# Fitting a nanobody to a DUF2158 domain

An exposed stretch of β-sheet poses a mixed chemical problem. On this target, a DUF2158 domain-containing protein, hydrophobic and aromatic side chains lie among charged ones, so a binder must cover greasy surface without leaving buried polar groups unpaired.

Target sequence: MAKTESRMEEIRVGDIVMCVEYPGNPCGIVVKQYRPTACGQQTMIKCNDGRLFHAPTSDFRKIR

Starting nanobody: QVQLVESGGGLVQPGGSLRLSCAASGRIEDVRVINWVRQPPGKGLEWVSGIIDDGVTTVYADSVEGRFTIIRDNDKKMVYLQMTSLKTEDTAVYYCAKDKPGRYYGGGDFDSEGQGTQVTVSS

Backbone model:
């Protein structure tokens, strides 16, 4: 009986990521991660279009 | 709960410089992104620049990059926009604004609570 270990993809400052849950799928570089709370952790990215965007860390996926 | 009030506008000649100020009431470090937006005469709002709560990560619209510098001082509860090499097309009312609250920030909607500060660039 194997216990399935599910690990969310670890996202760190400097990673290139995409938010698949938000229209337009903002894509960019992680610039800051906030201290986790009971509601989860949020991550801030600098988008390819030069804009800042943040969302829950679980809504991002690494690119490569 | 954090309110932002702009000041420092004025009349300048093309090629001139001006520094806008944005004073915050309350804990400015609780505001993740602070932006400058502007409204040219007879036009809609145009995003200019943004800075996050680390005080060093900045972004600029193409039209102002290299000429404008956004500065955030959390200890003094101030944000500035240092403008140089001003052009007539920079004429606008400038607002200091935070993104609207929500699960996602950076979607282009802004909470602008101040009256703005007029910048006029004219010969």

All structures and binding outcomes here are computed predictions, not measurements. Residues are numbered sequentially along each chain, not by an antibody scheme. Every swap is in the binder, and each design is built on the running best and compared with it.

## 1. Asp53Trp/Gly108Trp

For the Asp53Trp/Gly108Trp variant, predicted affinity declines. Binder Asp53 forms a salt bridge with target Lys32 and a hydrogen bond with target Tyr34, while Gly108 only grazes target Arg51. The variant has no reliable pose. Lost charge pairing or added bulk could be responsible.

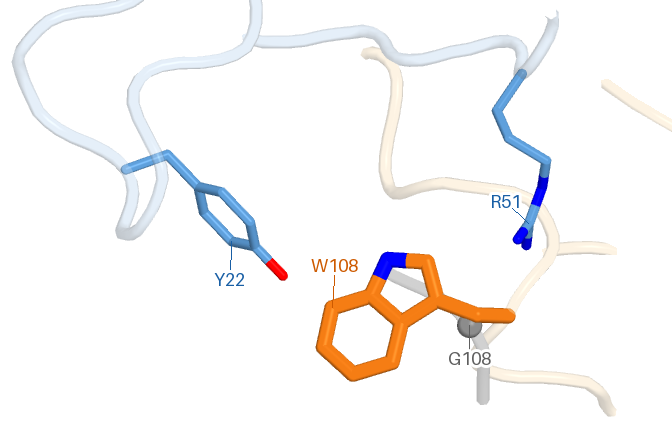
Gly108Trp is laid onto the earlier pose near target Tyr22 and Arg51, with the old residue gray, the new orange and the target's residues blue. Only one of the repeated predictions is pictured each time, with dashes for its possible hydrogen bonds; the text counts only contacts that most of the models share.

## 2. Arg103Pro/Tyr105Phe

The Arg103Pro/Tyr105Phe variant shows essentially unchanged predicted binding. Proline gives up arginine's salt bridge to target Asp59, but rests against target Tyr22 and Phe53 and pairs its backbone with target His54. Phe105 keeps the contact with target His54 and adds target Met44 and Leu52. Gains and losses may cancel, and neither swap is kept.

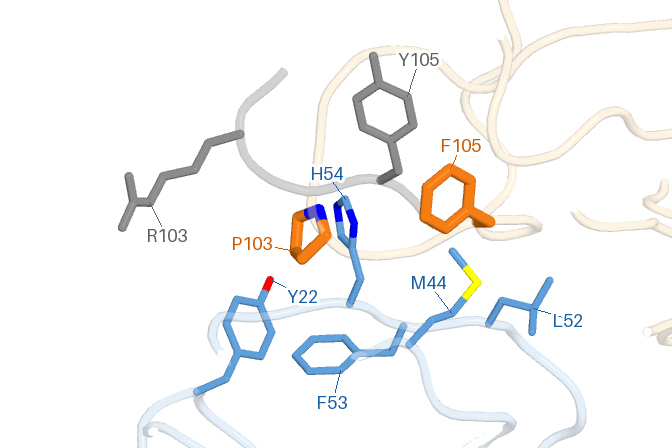
Arg103Pro/Tyr105Phe appears with target Tyr22, Leu52, Phe53 and His54, the old binder overlaid on the new pose.

## 3. Thr58Trp/Tyr105Glu

Should the binder carry Thr58Trp/Tyr105Glu, its affinity is expected to hold about steady. Either residue at position 58 merely brushes target Lys46. Glu105 adds hydrogen bonds to target His54, perhaps offset by the cost of stripping water from a carboxylate. The starting design remains the running best.

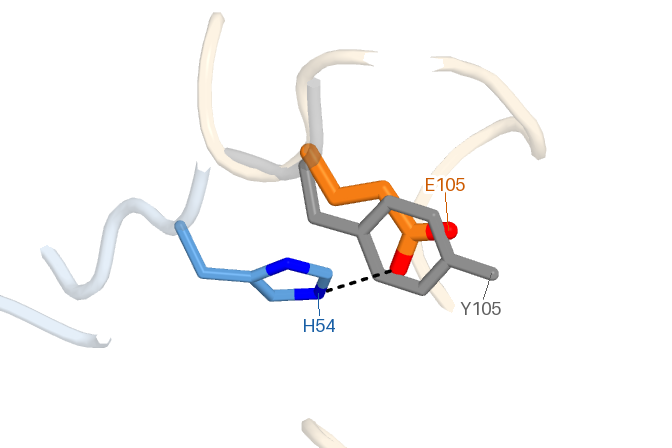
Tyr105Glu is shown beside target His54.

## 4. Ile52Phe

With Ile52Phe, computed affinity declines. Binder Ile52 nestles among target Lys32, Met44 and Leu52, whereas the variant cannot be placed with confidence. Both side chains are hydrophobic, so the likely problem is shape: a broad, rigid ring replaces a compact branched chain.

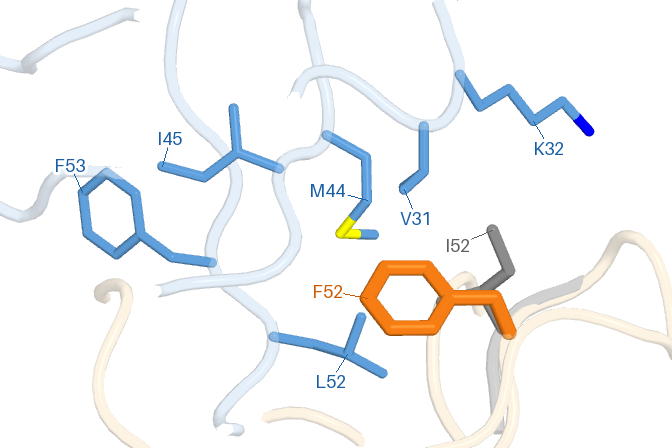
Ile52Phe is laid onto the earlier pose among target Lys32, Met44 and Leu52.

## 5. Arg32Pro

The Arg32Pro variant shows better predicted binding. In this first binding loop, proline keeps arginine's contact with target Tyr34 but drops its packing and hydrogen bond with target Gln42, which now bonds to the backbone of binder Gly102. Proline's restricted backbone may help set the loop's shape. This design becomes the running best.

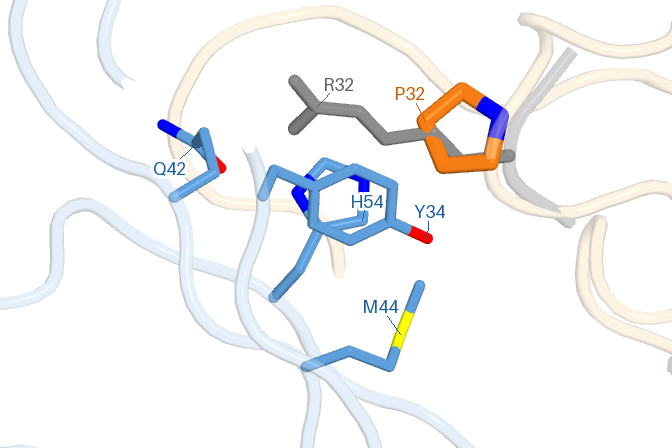
Arg32Pro is shown with target Tyr34, Gln42, Met44 and His54.

## 6. Pro32Gly/Tyr105Phe

Should the binder carry Pro32Gly/Tyr105Phe, its affinity is predicted to fall. In the running best, binder Tyr105 now lies against target Tyr22, Cys47, Arg51 and Phe53 and hydrogen-bonds to target Asp49. The variant yields no trustworthy pose. Glycine's flexibility or the missing tyrosine hydroxyl could each contribute.

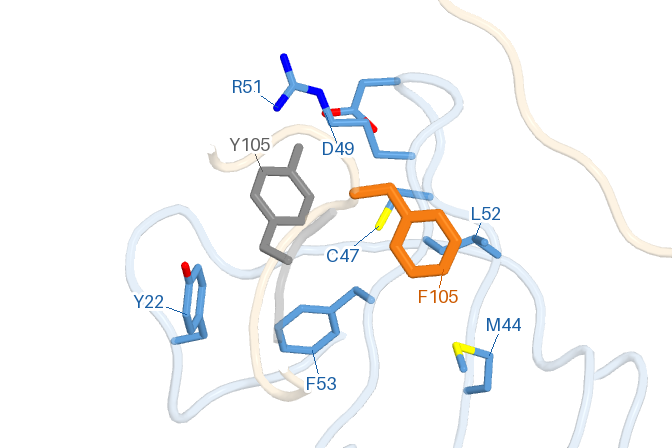
Tyr105Phe is laid onto the earlier pose near target Tyr22, Asp49, Arg51 and Phe53.

## 7. Tyr104Trp/Gly106Ser

For Tyr104Trp/Gly106Ser, modelled affinity improves greatly. Both positions belong to the third binding loop and already pair backbone to backbone with a target strand, at His54 and Leu52 respectively. Both new side chains add packing against target Leu52, and the serine hydroxyl bonds to that residue's backbone.

Elsewhere, the backbone of binder Lys100 gains a bond to target His54, while binder Gly102 releases target Gln42 and binder Tyr105 leaves target Cys47. The swaps plausibly reinforce the strand pairing, though this design cannot divide the credit. Both join Pro32 in the running best.

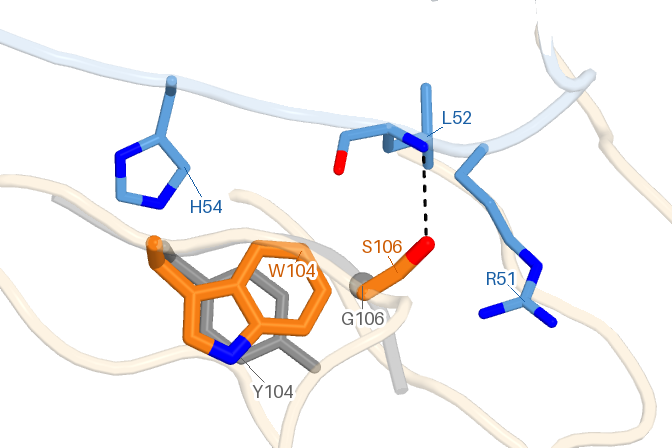
Tyr104Trp/Gly106Ser is shown along target Arg51, Leu52 and His54.

## 8. Trp104Phe

The Trp104Phe variant shows much poorer predicted binding. Phenylalanine retains the backbone bond and packing with target His54 but no longer reaches target Leu52, and binder Lys100 loses its bond to target His54. This single swap suggests that the larger indole ring matters.

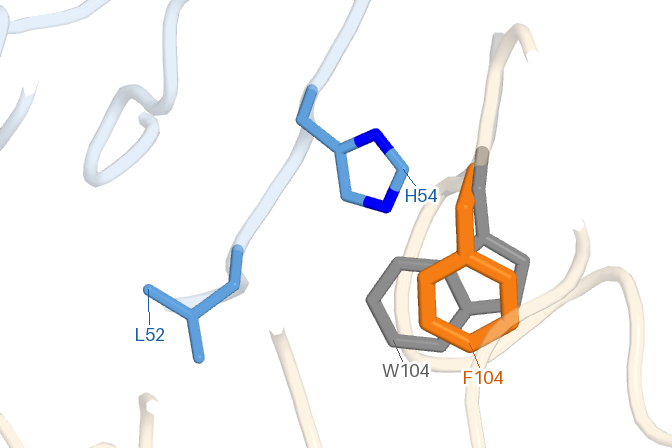
Trp104Phe is shown beside target Leu52 and His54.

## 9. Arg103Ser/Ser106Gly

Should the binder carry Arg103Ser/Ser106Gly, its affinity is expected to fall sharply. Binder Arg103 lies against target Glu21, Tyr22 and Ala55 and pairs its charge with target Asp59; serine offers only a backbone bond to target His54. Gly106 makes no lasting contact, and the binder shifts, pulling its Val33 and Trp47 off the target. Either swap could drive the loss.

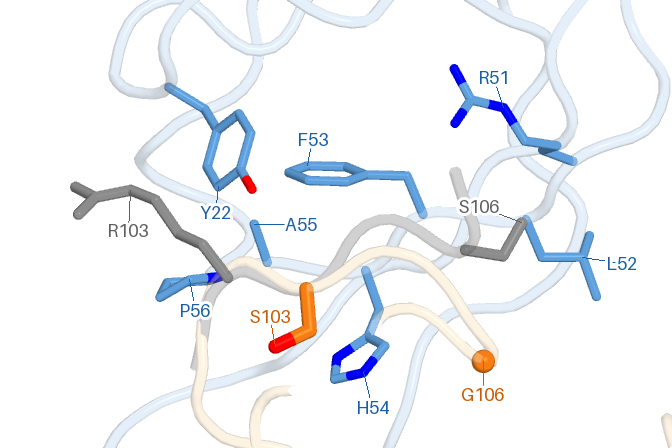
Arg103Ser/Ser106Gly is shown with target Tyr22 and the target strand from Arg51 to Pro56.

## 10. Ile52Leu/Arg103Thr

For Ile52Leu/Arg103Thr, predicted affinity declines steeply. The binder adopts a different pose, its residue 52 leaving target Lys32, Met44 and Leu52 for target Tyr34, Arg35 and Pro36. Thr103 hardly reaches the target and cannot replace the salt bridge. Disturbing two anchors together may explain the rearrangement.

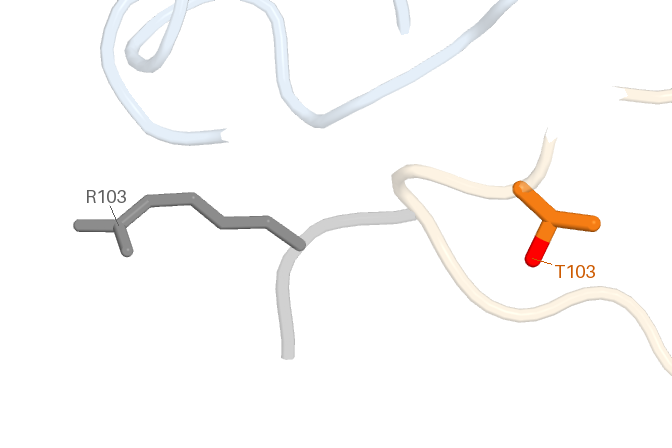
Arg103Thr appears with the old binder overlaid on the new pose and no target residue near enough to draw.

## 11. Tyr105Thr

The Tyr105Thr variant shows far poorer computed binding. Tyrosine spans target Tyr22, Asp49, Arg51 and Phe53, hydrogen-bonding to the aspartate; threonine keeps only the phenylalanine contact. Although it also has a hydroxyl, threonine seems too short to bridge this patch.

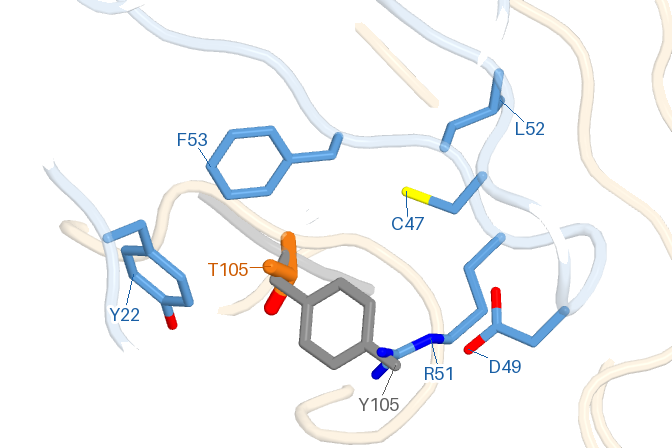
Tyr105Thr is shown among target Tyr22, Asp49, Arg51 and Phe53.

## 12. Pro32Leu

Should the binder carry Pro32Leu, its modelled affinity falls. By now Pro32 only skims the target, while leucine presses against target Tyr34 and His54, and binder Lys100 loses its bond to that histidine. Since arginine also makes more contact yet fares worse, proline's value probably lies in loop conformation.

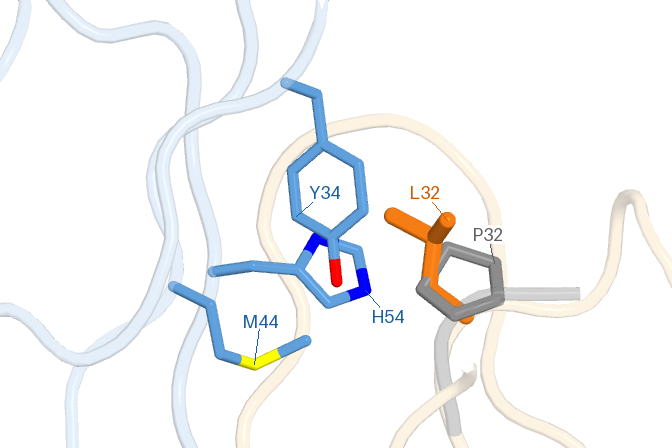
Pro32Leu is shown with target Tyr34, Met44 and His54.

## 13. Ser106Ile

For Ser106Ile, predicted affinity drops markedly. Isoleucine keeps the backbone pairing with target Leu52 and adds packing with target Met44 and His54, but loses serine's hydroxyl bond and the backbone bond to target Arg51. Binder Val33 and Trp47 lose their contacts too, suggesting that the extra bulk displaces neighbors.

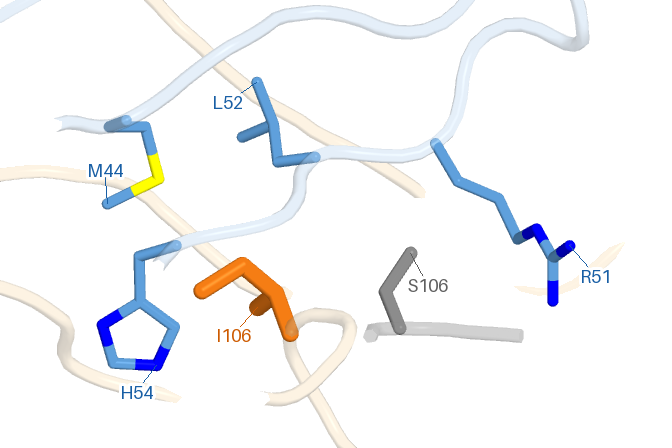
Ser106Ile is shown with target Met44, Arg51, Leu52 and His54.

## 14. Arg103Tyr/Trp104Tyr

The Arg103Tyr/Trp104Tyr variant shows much weaker predicted binding. Tyr103 lies against target Tyr22, Phe53, Ala55 and Pro56, but offers target Asp59 a hydrogen bond in place of a salt bridge. Tyr104 misses target Leu52, as phenylalanine does in design 8, so that swap alone might account for the decline.

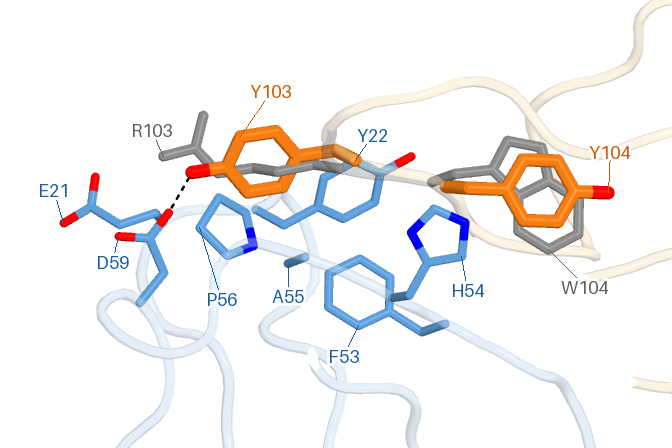
Arg103Tyr/Trp104Tyr is shown with target Tyr22, Phe53, His54 and Asp59.

## 15. Gly107Pro

Should the binder carry Gly107Pro, its affinity is expected to plunge. Gly107 has only a glancing contact with target Arg51, and the variant has no dependable pose, so contacts do not explain the result. Proline may forbid a backbone shape that the loop needs.

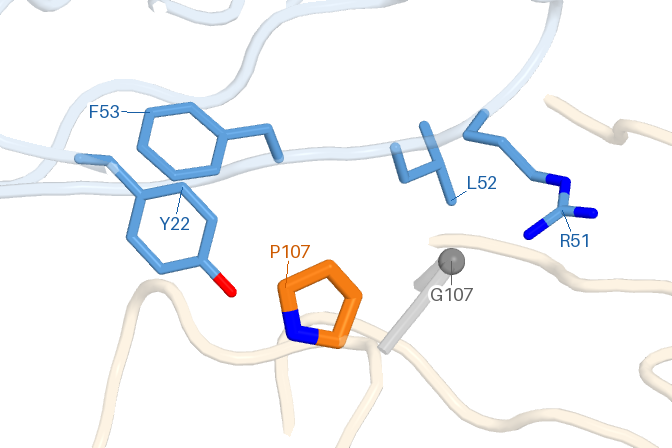
Gly107Pro is laid onto the earlier pose near target Tyr22, Arg51, Leu52 and Phe53.

## 16. Val59Asp/Ser106Trp

For Val59Asp/Ser106Trp, computed affinity declines severely. Binder Val59 sits against target Lys46, Gly50 and Leu52, and binder Ser106 hugs the paired strand. No convincing pose emerges for the variant. Burying a charge at 59 or crowding position 106 could each be costly.

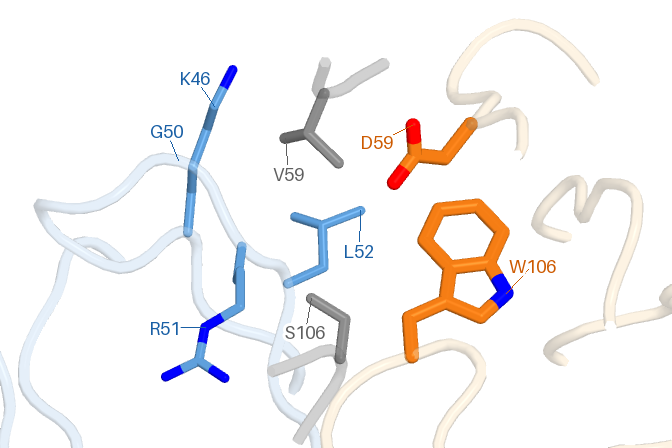
Val59Asp/Ser106Trp is shown with target Lys46, Gly50, Arg51 and Leu52.

## 17. Ser106Trp

The Ser106Trp variant shows far poorer predicted binding. Serine's close bonding to target Arg51 and Leu52 gives way to an uncertain pose, probably because indole cannot fit. This swap suffices for a large loss, leaving the effect of Val59Asp unknown.

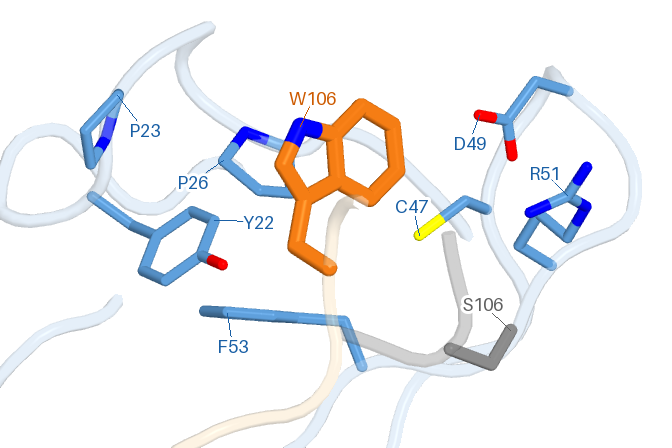
Ser106Trp is laid onto the earlier pose near target Tyr22, Asp49, Arg51 and Phe53.

## 18. Gly102Tyr

Should the binder carry Gly102Tyr, its predicted affinity falls a long way. Glycine's backbone bond to target His54 is traded for ring contact with target Pro56. Binder Ile52 also loses target Leu52, and binder Asp53 loses target Tyr34, suggesting that accommodating the ring disturbs the wider interface.

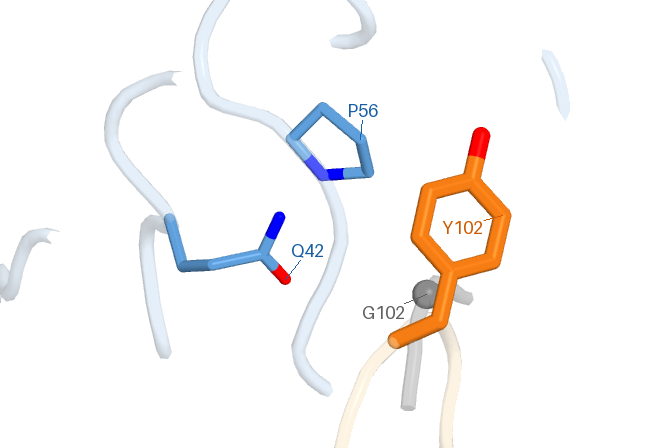
Gly102Tyr is shown with target Gln42 and Pro56.

## What the target asks of a binder

The best design overall is design 7, carrying Arg32Pro/Tyr104Trp/Gly106Ser. Its interface is modelled with confidence, and it is predicted to bind far better than the start.

Final sequence: QVQLVESGGGLVQPGGSLRLSCAASGRIEDVPVINWVRQPPGKGLEWVSGIIDDGVTTVYADSVEGRFTIIRDNDKKMVYLQMTSLKTEDTAVYYCAKDKPGRWYSGGDFDSEGQGTQVTVSS

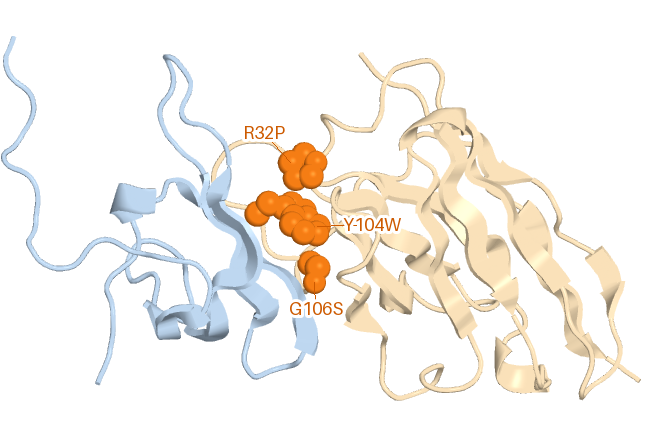
The final complex shows the target in pale blue and the binder in pale orange, with the side chains from Arg32Pro/Tyr104Trp/Gly106Ser as orange spheres.

The predictions favor a binder loop that pairs its backbone with the target strand from Leu52 to His54. Along it, they favor tryptophan at 104 to reach target Leu52, tyrosine at 105 to span the aromatic patch and bond to target Asp49, and a small, hydrogen-bonding serine at 106. Arg103 complements target Asp59, though its contribution is never isolated and design 2 tolerates its loss.

Outside that loop, they favor proline at binder position 32 and isoleucine at 52. Binder Val33 and Val59 help cover target Leu52, and binder Asp53 pairs with target Lys32, although none is tested alone. The swaps to avoid are those adding bulk at binder positions 52, 102 or 106, shrinking 104 or 105, or placing proline at 107. On this site, new local contacts appear to be worth little if they disturb the surrounding fit.